# Fitting a helical minibinder to a KTSC domain

On one face of this KTSC domain-containing protein, the strands present a patch of tyrosine, isoleucine, leucine and proline, with arginines and loops nearby. A 68-residue, three-helix minibinder covers this surface.

Target sequence: MKAASIALCLSLLAVEAHAISRYTTTNMNCAAIQAAVQSEGAAILQWRSTRDPSLPLYGRYVANRRYCQMEEIAEIAYVPAADASCPVHRCARVFRNRGNR

Starting binder: TREARIFGQMWRWQQEFVEEAARLRGAAKRRAAIREVEQTRRWLIQQGAADALEFFQEAARNLLRLLQ

The predicted pose of the binder on its target:
Amino acid sequence: MKAASIALCLSLLAVEAHAISRYTTTNMNCAAIQAAVQSEGAAILQWRSTRDPSLPLYGRYVANRRYCQMEEIAEIAYVPAADASCPVHRCARVFRNRGNR
Amino acid sequence: TREARIFGQMWRWQQEFVEEAARLRGAAKRRAAIREVEQTRRWLIQQGAADALEFFQEAARNLLRLLQ
């Protein structure tokens, strides 16, 4: 019984590594979006394309460069908020390569 | 981190698809979206990106629902 309980607890701890929060930005004001990203370090932000609202868009946004890969920088980007075009940060490679499929 | 690389690549493909989809209507747009979804799903499986794949499958279902 104790060994089974320990295994269950360890499994729950491992699951915590999966949880990146997701936010639909057009339902939030800019301050709330920025606070969420800053407090969590990284978050998925999502919204509908303003060019084509049938296309959902999403990306990973970060508090600062420490949440990016070594060859990346945290560049400013804008996401639509309920109240404004909201400045946040996204990782970008210093030298860009496109992946082919 | 691998998560950063994977979502960065998916973001770039989204930008490319938005440009392509602007020139499409109706069934052609939906067919292009299905093709895009399948290519991305296969790539995510190849990367071994279980968490990103789970997220992507929900996002793909939403896209195709919006294009019905």

The binder's first and third helices meet around target Tyr58, while its second reaches the loop carrying target Asp52 and Ser54. All structures and effects on binding here are computed rather than measured, each verdict reflecting how a structure predictor rates the interface. Every round makes a substitution in the running best, initially the starting binder.

## Round 1: Ala59Tyr

With Ala59Tyr, the modelled interface deteriorates. The alanine, in helix 3, rests against target Tyr58. A much larger ring may be hard to accommodate in the starting design, but the variant cannot be placed reliably, so its contacts are unknown.

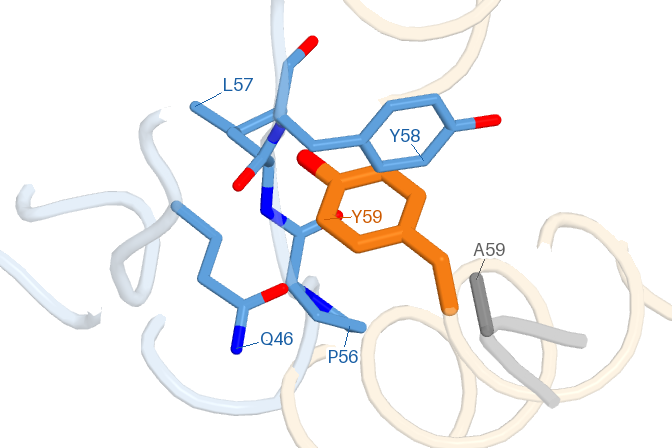
Ala59Tyr laid onto the earlier pose near target Pro56 and Tyr58, with the old side chain gray, the new one orange and target residues blue. These views use one predicted model apiece and draw its polar contacts as dashes; a bond that most other predictions lack is treated as absent in the text.

## Round 2: Phe17Tyr

The modelled interface deteriorates with Phe17Tyr. This helix 1 phenylalanine only grazes target Leu55. Adding a polar hydroxyl beside a greasy leucine could be unfavorable, though the variant's position is too uncertain to tell.

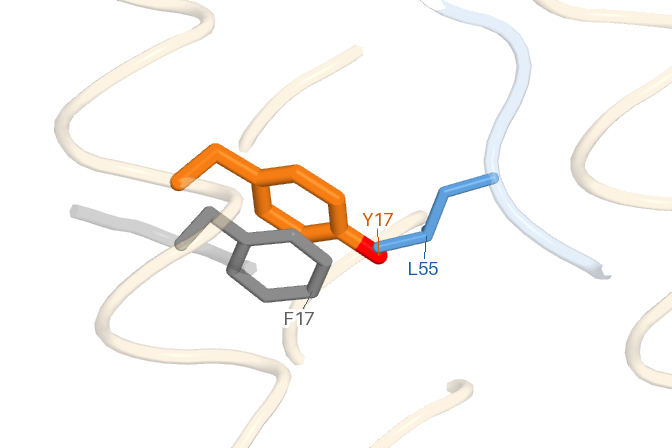
Phe17Tyr beside target Leu55.

## Round 3: Leu66Ala

Leu66Ala makes the modelled interface deteriorate. Near the end of helix 3, the leucine lies against target Arg48, Ser54 and Pro56. Alanine yields no dependable arrangement, perhaps because it gives up that surface and offers no polar group in return.

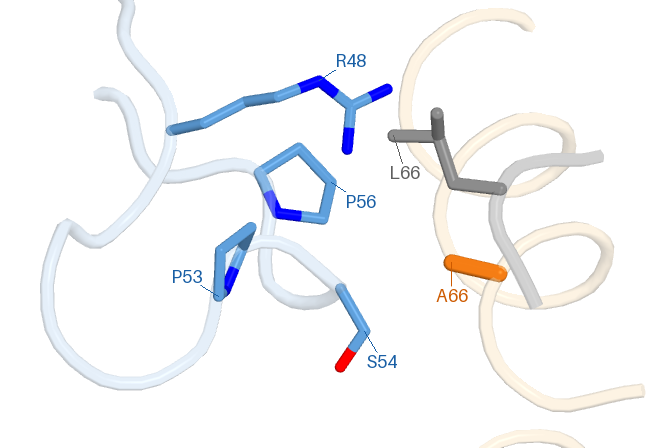
Leu66Ala near target Arg48, Ser54 and Pro56.

## Round 4: Phe7Tyr

Phe7Tyr improves the modelled interface greatly and becomes the running best. In helix 1, phenylalanine touches target Ile44, Tyr58 and Arg60; tyrosine keeps Ile44 and Arg60 but exchanges Tyr58 for Ile20. A ring with a polar tip plausibly suits this mix of hydrophobic and charged neighbors.

Elsewhere, binder Phe17 settles against target Leu55, and binder Asp51 against target Ala19. Binder Glu19 loses its salt bridge to target Arg51, and binder Ala59 draws away from target Tyr58.

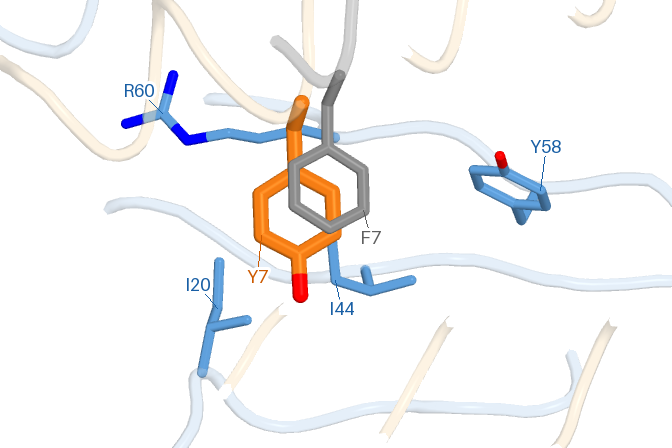
Phe7Tyr among target Ile20, Ile44, Tyr58 and Arg60.

## Round 5: Glu3Leu

With Glu3Leu, the modelled interface deteriorates sharply. The glutamate, early in helix 1, touches target Ile20 and forms a salt bridge with target Arg60. Leucine cannot pair with that charge, which may be why the variant has no reliable placement.

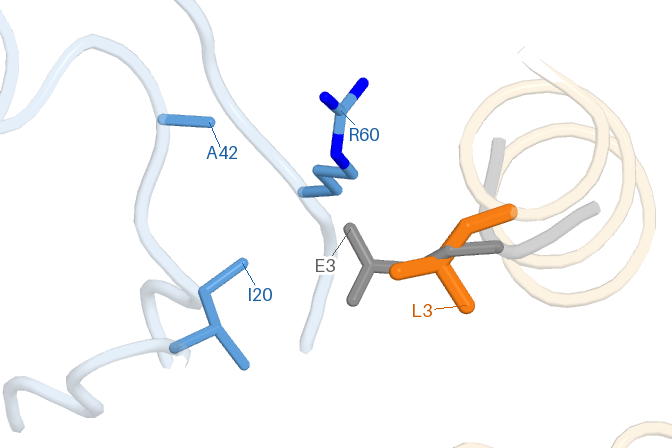
Glu3Leu near target Ile20, Ala42 and Arg60.

## Round 6: Tyr7Asp

Tyr7Asp causes a large deterioration in the modelled interface. Tyrosine spans target Ile20, Ile44 and Arg60, whereas aspartate leaves the binder's position uncertain. A negative charge near the arginine apparently cannot replace a ring covering the isoleucines.

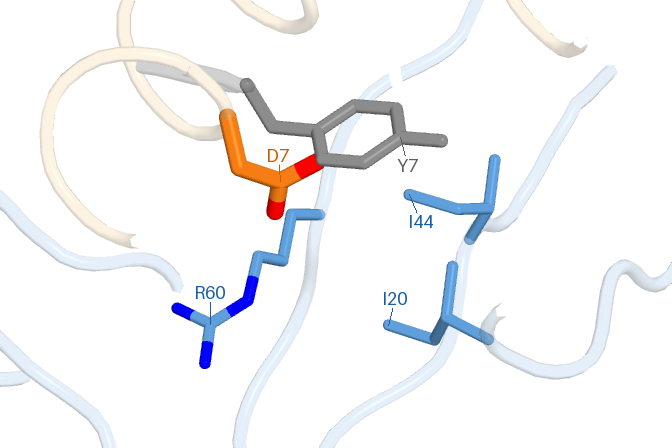
Tyr7Asp overlaid on the earlier pose, with target Ile20, Ile44 and Arg60.

## Round 7: Met10Ala

The modelled interface deteriorates markedly with Met10Ala. From helix 1, the flexible methionine leans on target Tyr58. Alanine is probably too short to reach the ring, and no trustworthy complex emerges.

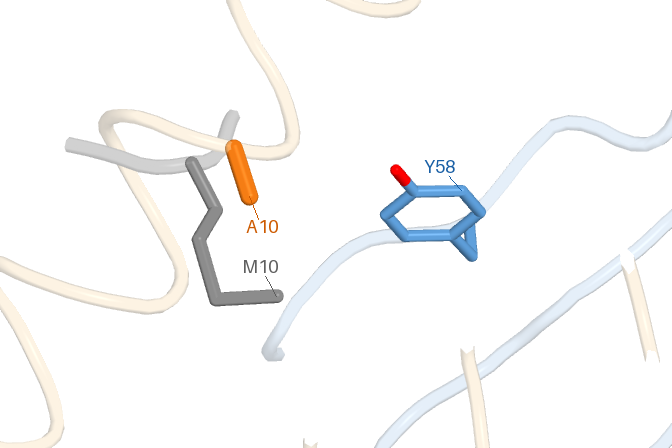
Met10Ala beside target Tyr58.

## Round 8: Asp51Leu

Asp51Leu makes the modelled interface deteriorate steeply. The aspartate, in helix 3, touches target Ala19. Leucine might seem a natural partner for alanine, yet the variant cannot be positioned with confidence, and that contact does not explain why.

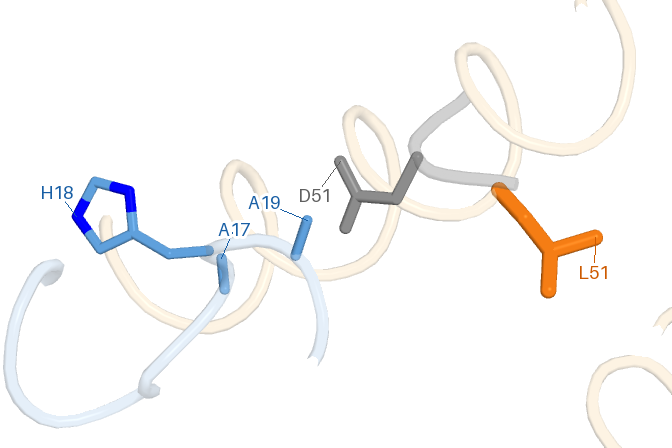
Asp51Leu superimposed on the earlier pose, near target Ala17, His18 and Ala19.

## Round 9: Lys29Leu

With Lys29Leu, the modelled interface deteriorates severely. The lysine ties helix 2 to a target loop through a salt bridge with Asp52 and a hydrogen bond to Ser54. Leucine's side chain can make neither, a likely reason the predicted arrangement becomes unreliable.

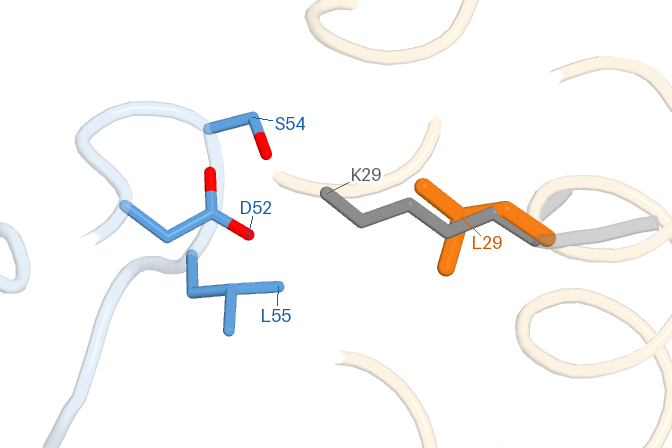
Lys29Leu laid onto the earlier pose, beside target Asp52, Ser54 and Leu55.

## Round 10: Asp51Glu

The modelled interface deteriorates greatly with Asp51Glu. Glutamate keeps the charge and the contact with target Ala19, but binder Tyr7 parts from target Ile20, and binder Phe17 from target Leu55. Since leucine also fares poorly, this position may need a side chain that is both short and polar.

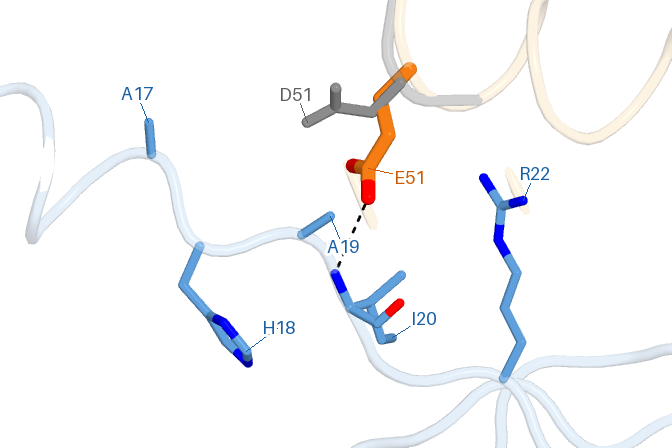
Asp51Glu near target Ala19, Ile20 and Arg22.

## Round 11: Arg5Gln

Arg5Gln brings a large deterioration in the modelled interface. The helix 1 arginine just brushes target Gln69. Glutamine sits more closely against it, while binder Phe17 loses touch with target Leu55. These modest shifts do not clearly account for so large an effect.

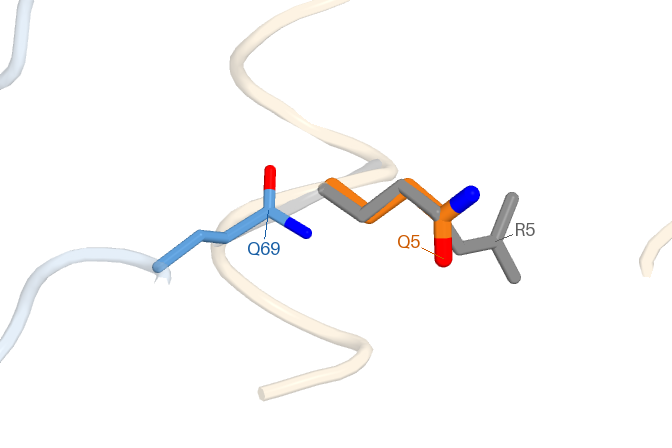
Arg5Gln beside target Gln69.

## Round 12: Phe17Pro

With Phe17Pro, the modelled interface deteriorates heavily. In the running best, the phenylalanine rests on target Leu55. Proline removes the aromatic ring and lacks the backbone hydrogen a helix relies on, so it may also distort helix 1. The variant's contacts cannot be assigned reliably.

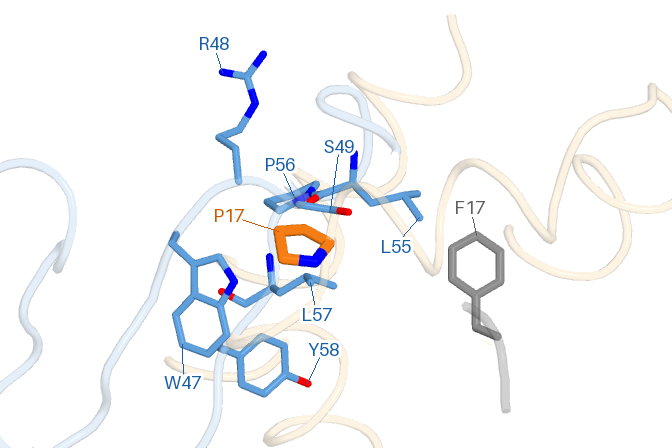
Phe17Pro overlaid on the earlier pose, near target Leu55, Pro56 and Leu57.

## Round 13: Leu66Ser

The modelled interface improves with Leu66Ser, which joins Phe7Tyr in the running best. Leucine lies against target Arg48, Ser54 and Pro56; serine keeps Ser54, gives up Pro56 and hydrogen bonds to Arg48. Binder Phe17 also slips off target Leu55. The new bond may repay the lost bulk as alanine could not, although alanine was tried before Tyr7 was present.

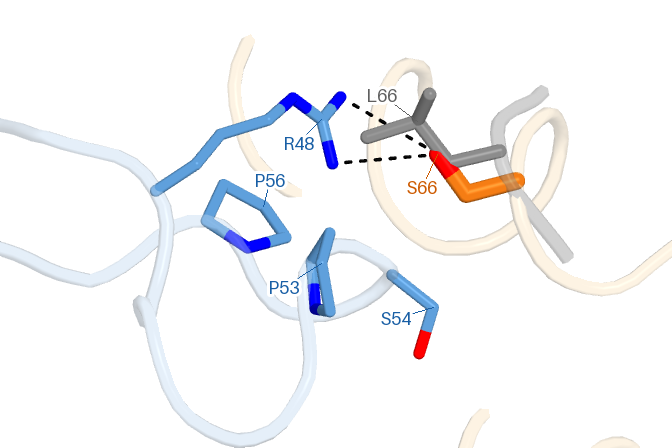
Leu66Ser with target Arg48, Ser54 and Pro56.

## Round 14: Tyr7Trp

Tyr7Trp makes the modelled interface deteriorate sharply. Tryptophan retains target Ile44 and Arg60 but loses Ile20. Binder Trp11 and Ala59 now meet target Tyr58 as binder Met10 leaves it, and binder Glu19 regains its salt bridge to target Arg51. The bulkier ring seems to reseat the binder less favorably, despite the added contacts.

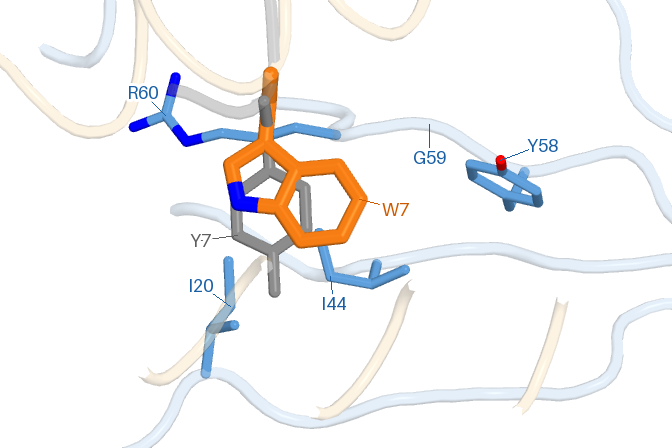
Tyr7Trp among target Ile20, Ile44, Tyr58 and Arg60.

## Round 15: Asp51Ile

With Asp51Ile, the modelled interface deteriorates greatly. By now the aspartate both touches target Ala19 and makes a backbone hydrogen bond to target Arg22. Isoleucine keeps Ala19, but that bond disappears, as does binder Glu54's salt bridge to Arg22. This again suggests a preference for a short, polar residue.

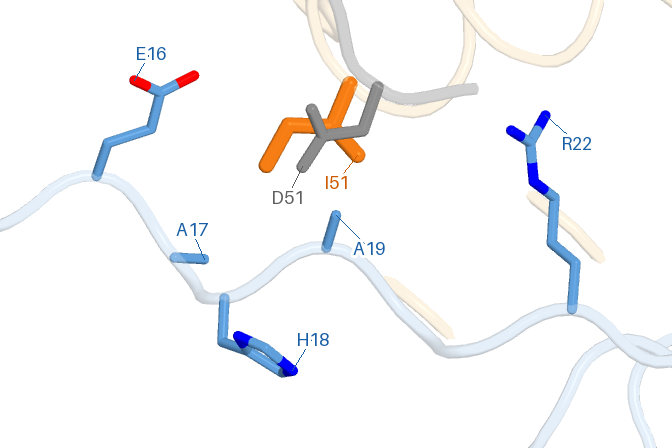
Asp51Ile near target His18, Ala19 and Arg22.

## Round 16: Ala59Tyr

Ala59Tyr improves the modelled interface this time and is carried forward. Alanine now only skims target Pro56, while tyrosine lies against both Pro56 and Tyr58, whose rings make good partners for an aromatic. Binder Arg5 gains contact with target Gln69, binder Phe17 replaces binder Val18 against target Leu55, and binder Asp51 loses its backbone bond to target Arg22.

The same substitution was unfavorable in round 1. Phe7Tyr + Leu66Ser may have made room for the ring, though neither is tested alone with it.

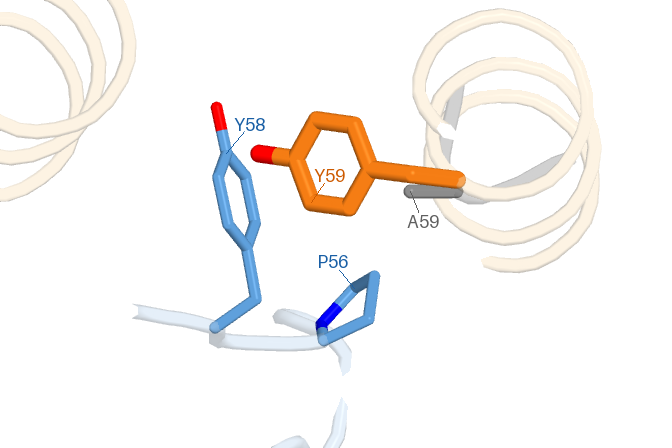
Ala59Tyr beside target Pro56 and Tyr58.

## Round 17: Gln14Ile

The modelled interface deteriorates steeply with Gln14Ile. The helix 1 glutamine nestles against target Leu57 and Tyr58 and hydrogen bonds to the latter's backbone. Isoleucine's side chain cannot supply that bond, which may explain why the variant finds no convincing position.

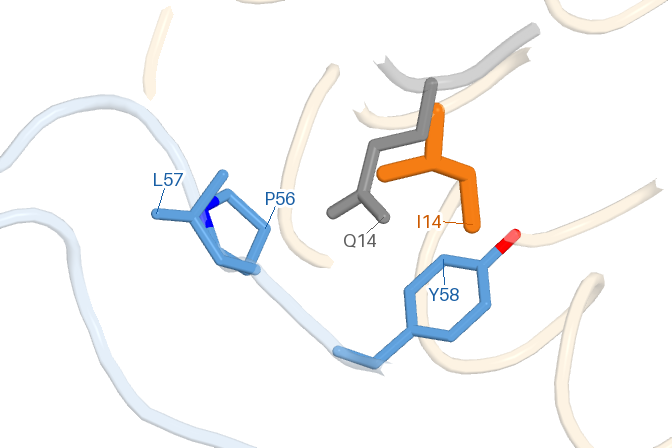
Gln14Ile superimposed on the earlier pose, with target Pro56, Leu57 and Tyr58.

## Round 18: Phe56Tyr

Phe56Tyr leaves the modelled interface essentially unchanged, so the running best stands. Either ring at this helix 3 position scarcely reaches target Tyr58, probably leaving the hydroxyl little to do. Binder Val18 regains contact with target Leu55, without evident benefit.

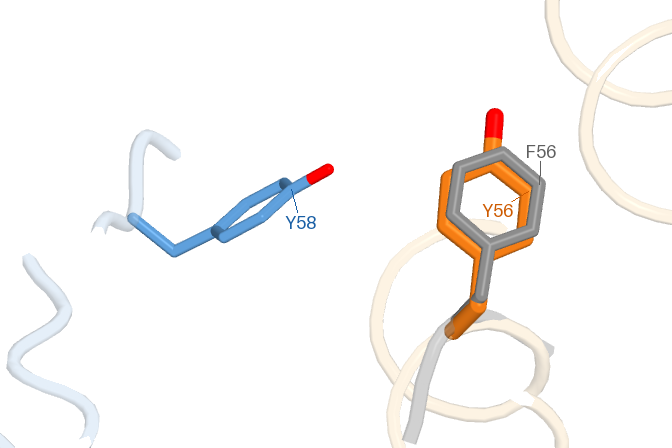
Phe56Tyr near target Tyr58.

## What this target wants from a binder

The best design overall is Phe7Tyr + Ala59Tyr + Leu66Ser, whose interface is confidently predicted and greatly improved over the start.

Final sequence: TREARIYGQMWRWQQEFVEEAARLRGAAKRRAAIREVEQTRRWLIQQGAADALEFFQEYARNLLRSLQ

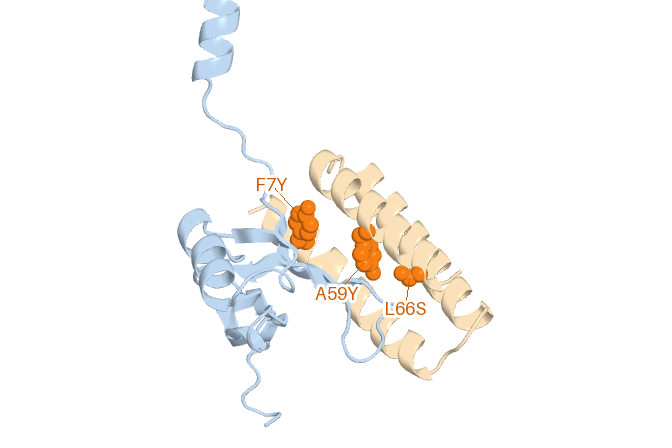
The final complex, with the target pale blue, the binder pale orange and the side chains from Phe7Tyr + Ala59Tyr + Leu66Ser as orange spheres.

The predictions favor well-fitted cover for the target's hydrophobic patch. Tyrosine at binder position 7 suits target Ile20, Ile44 and Arg60 better than phenylalanine, tryptophan or aspartate. Binder Met10 and the untested Phe55 cover target Tyr58, and binder Phe17 meets target Leu55. Tyrosine at binder position 59 helps with Tyr7 and Ser66 in place, but not in the starting design.

Around that patch, the predictions favor matched polar partners: binder Glu3 with target Arg60, binder Lys29 with target Asp52 and Ser54, binder Gln14 with the target Tyr58 backbone, and binder Ser66 with target Arg48. They also prefer keeping binder Arg5 and Asp51, for less obvious reasons. The changes to avoid, as modelled, are replacing the binder's salt bridges or hydrogen bonds with hydrophobic side chains, trimming Met10 to alanine, and putting tyrosine or proline at position 17.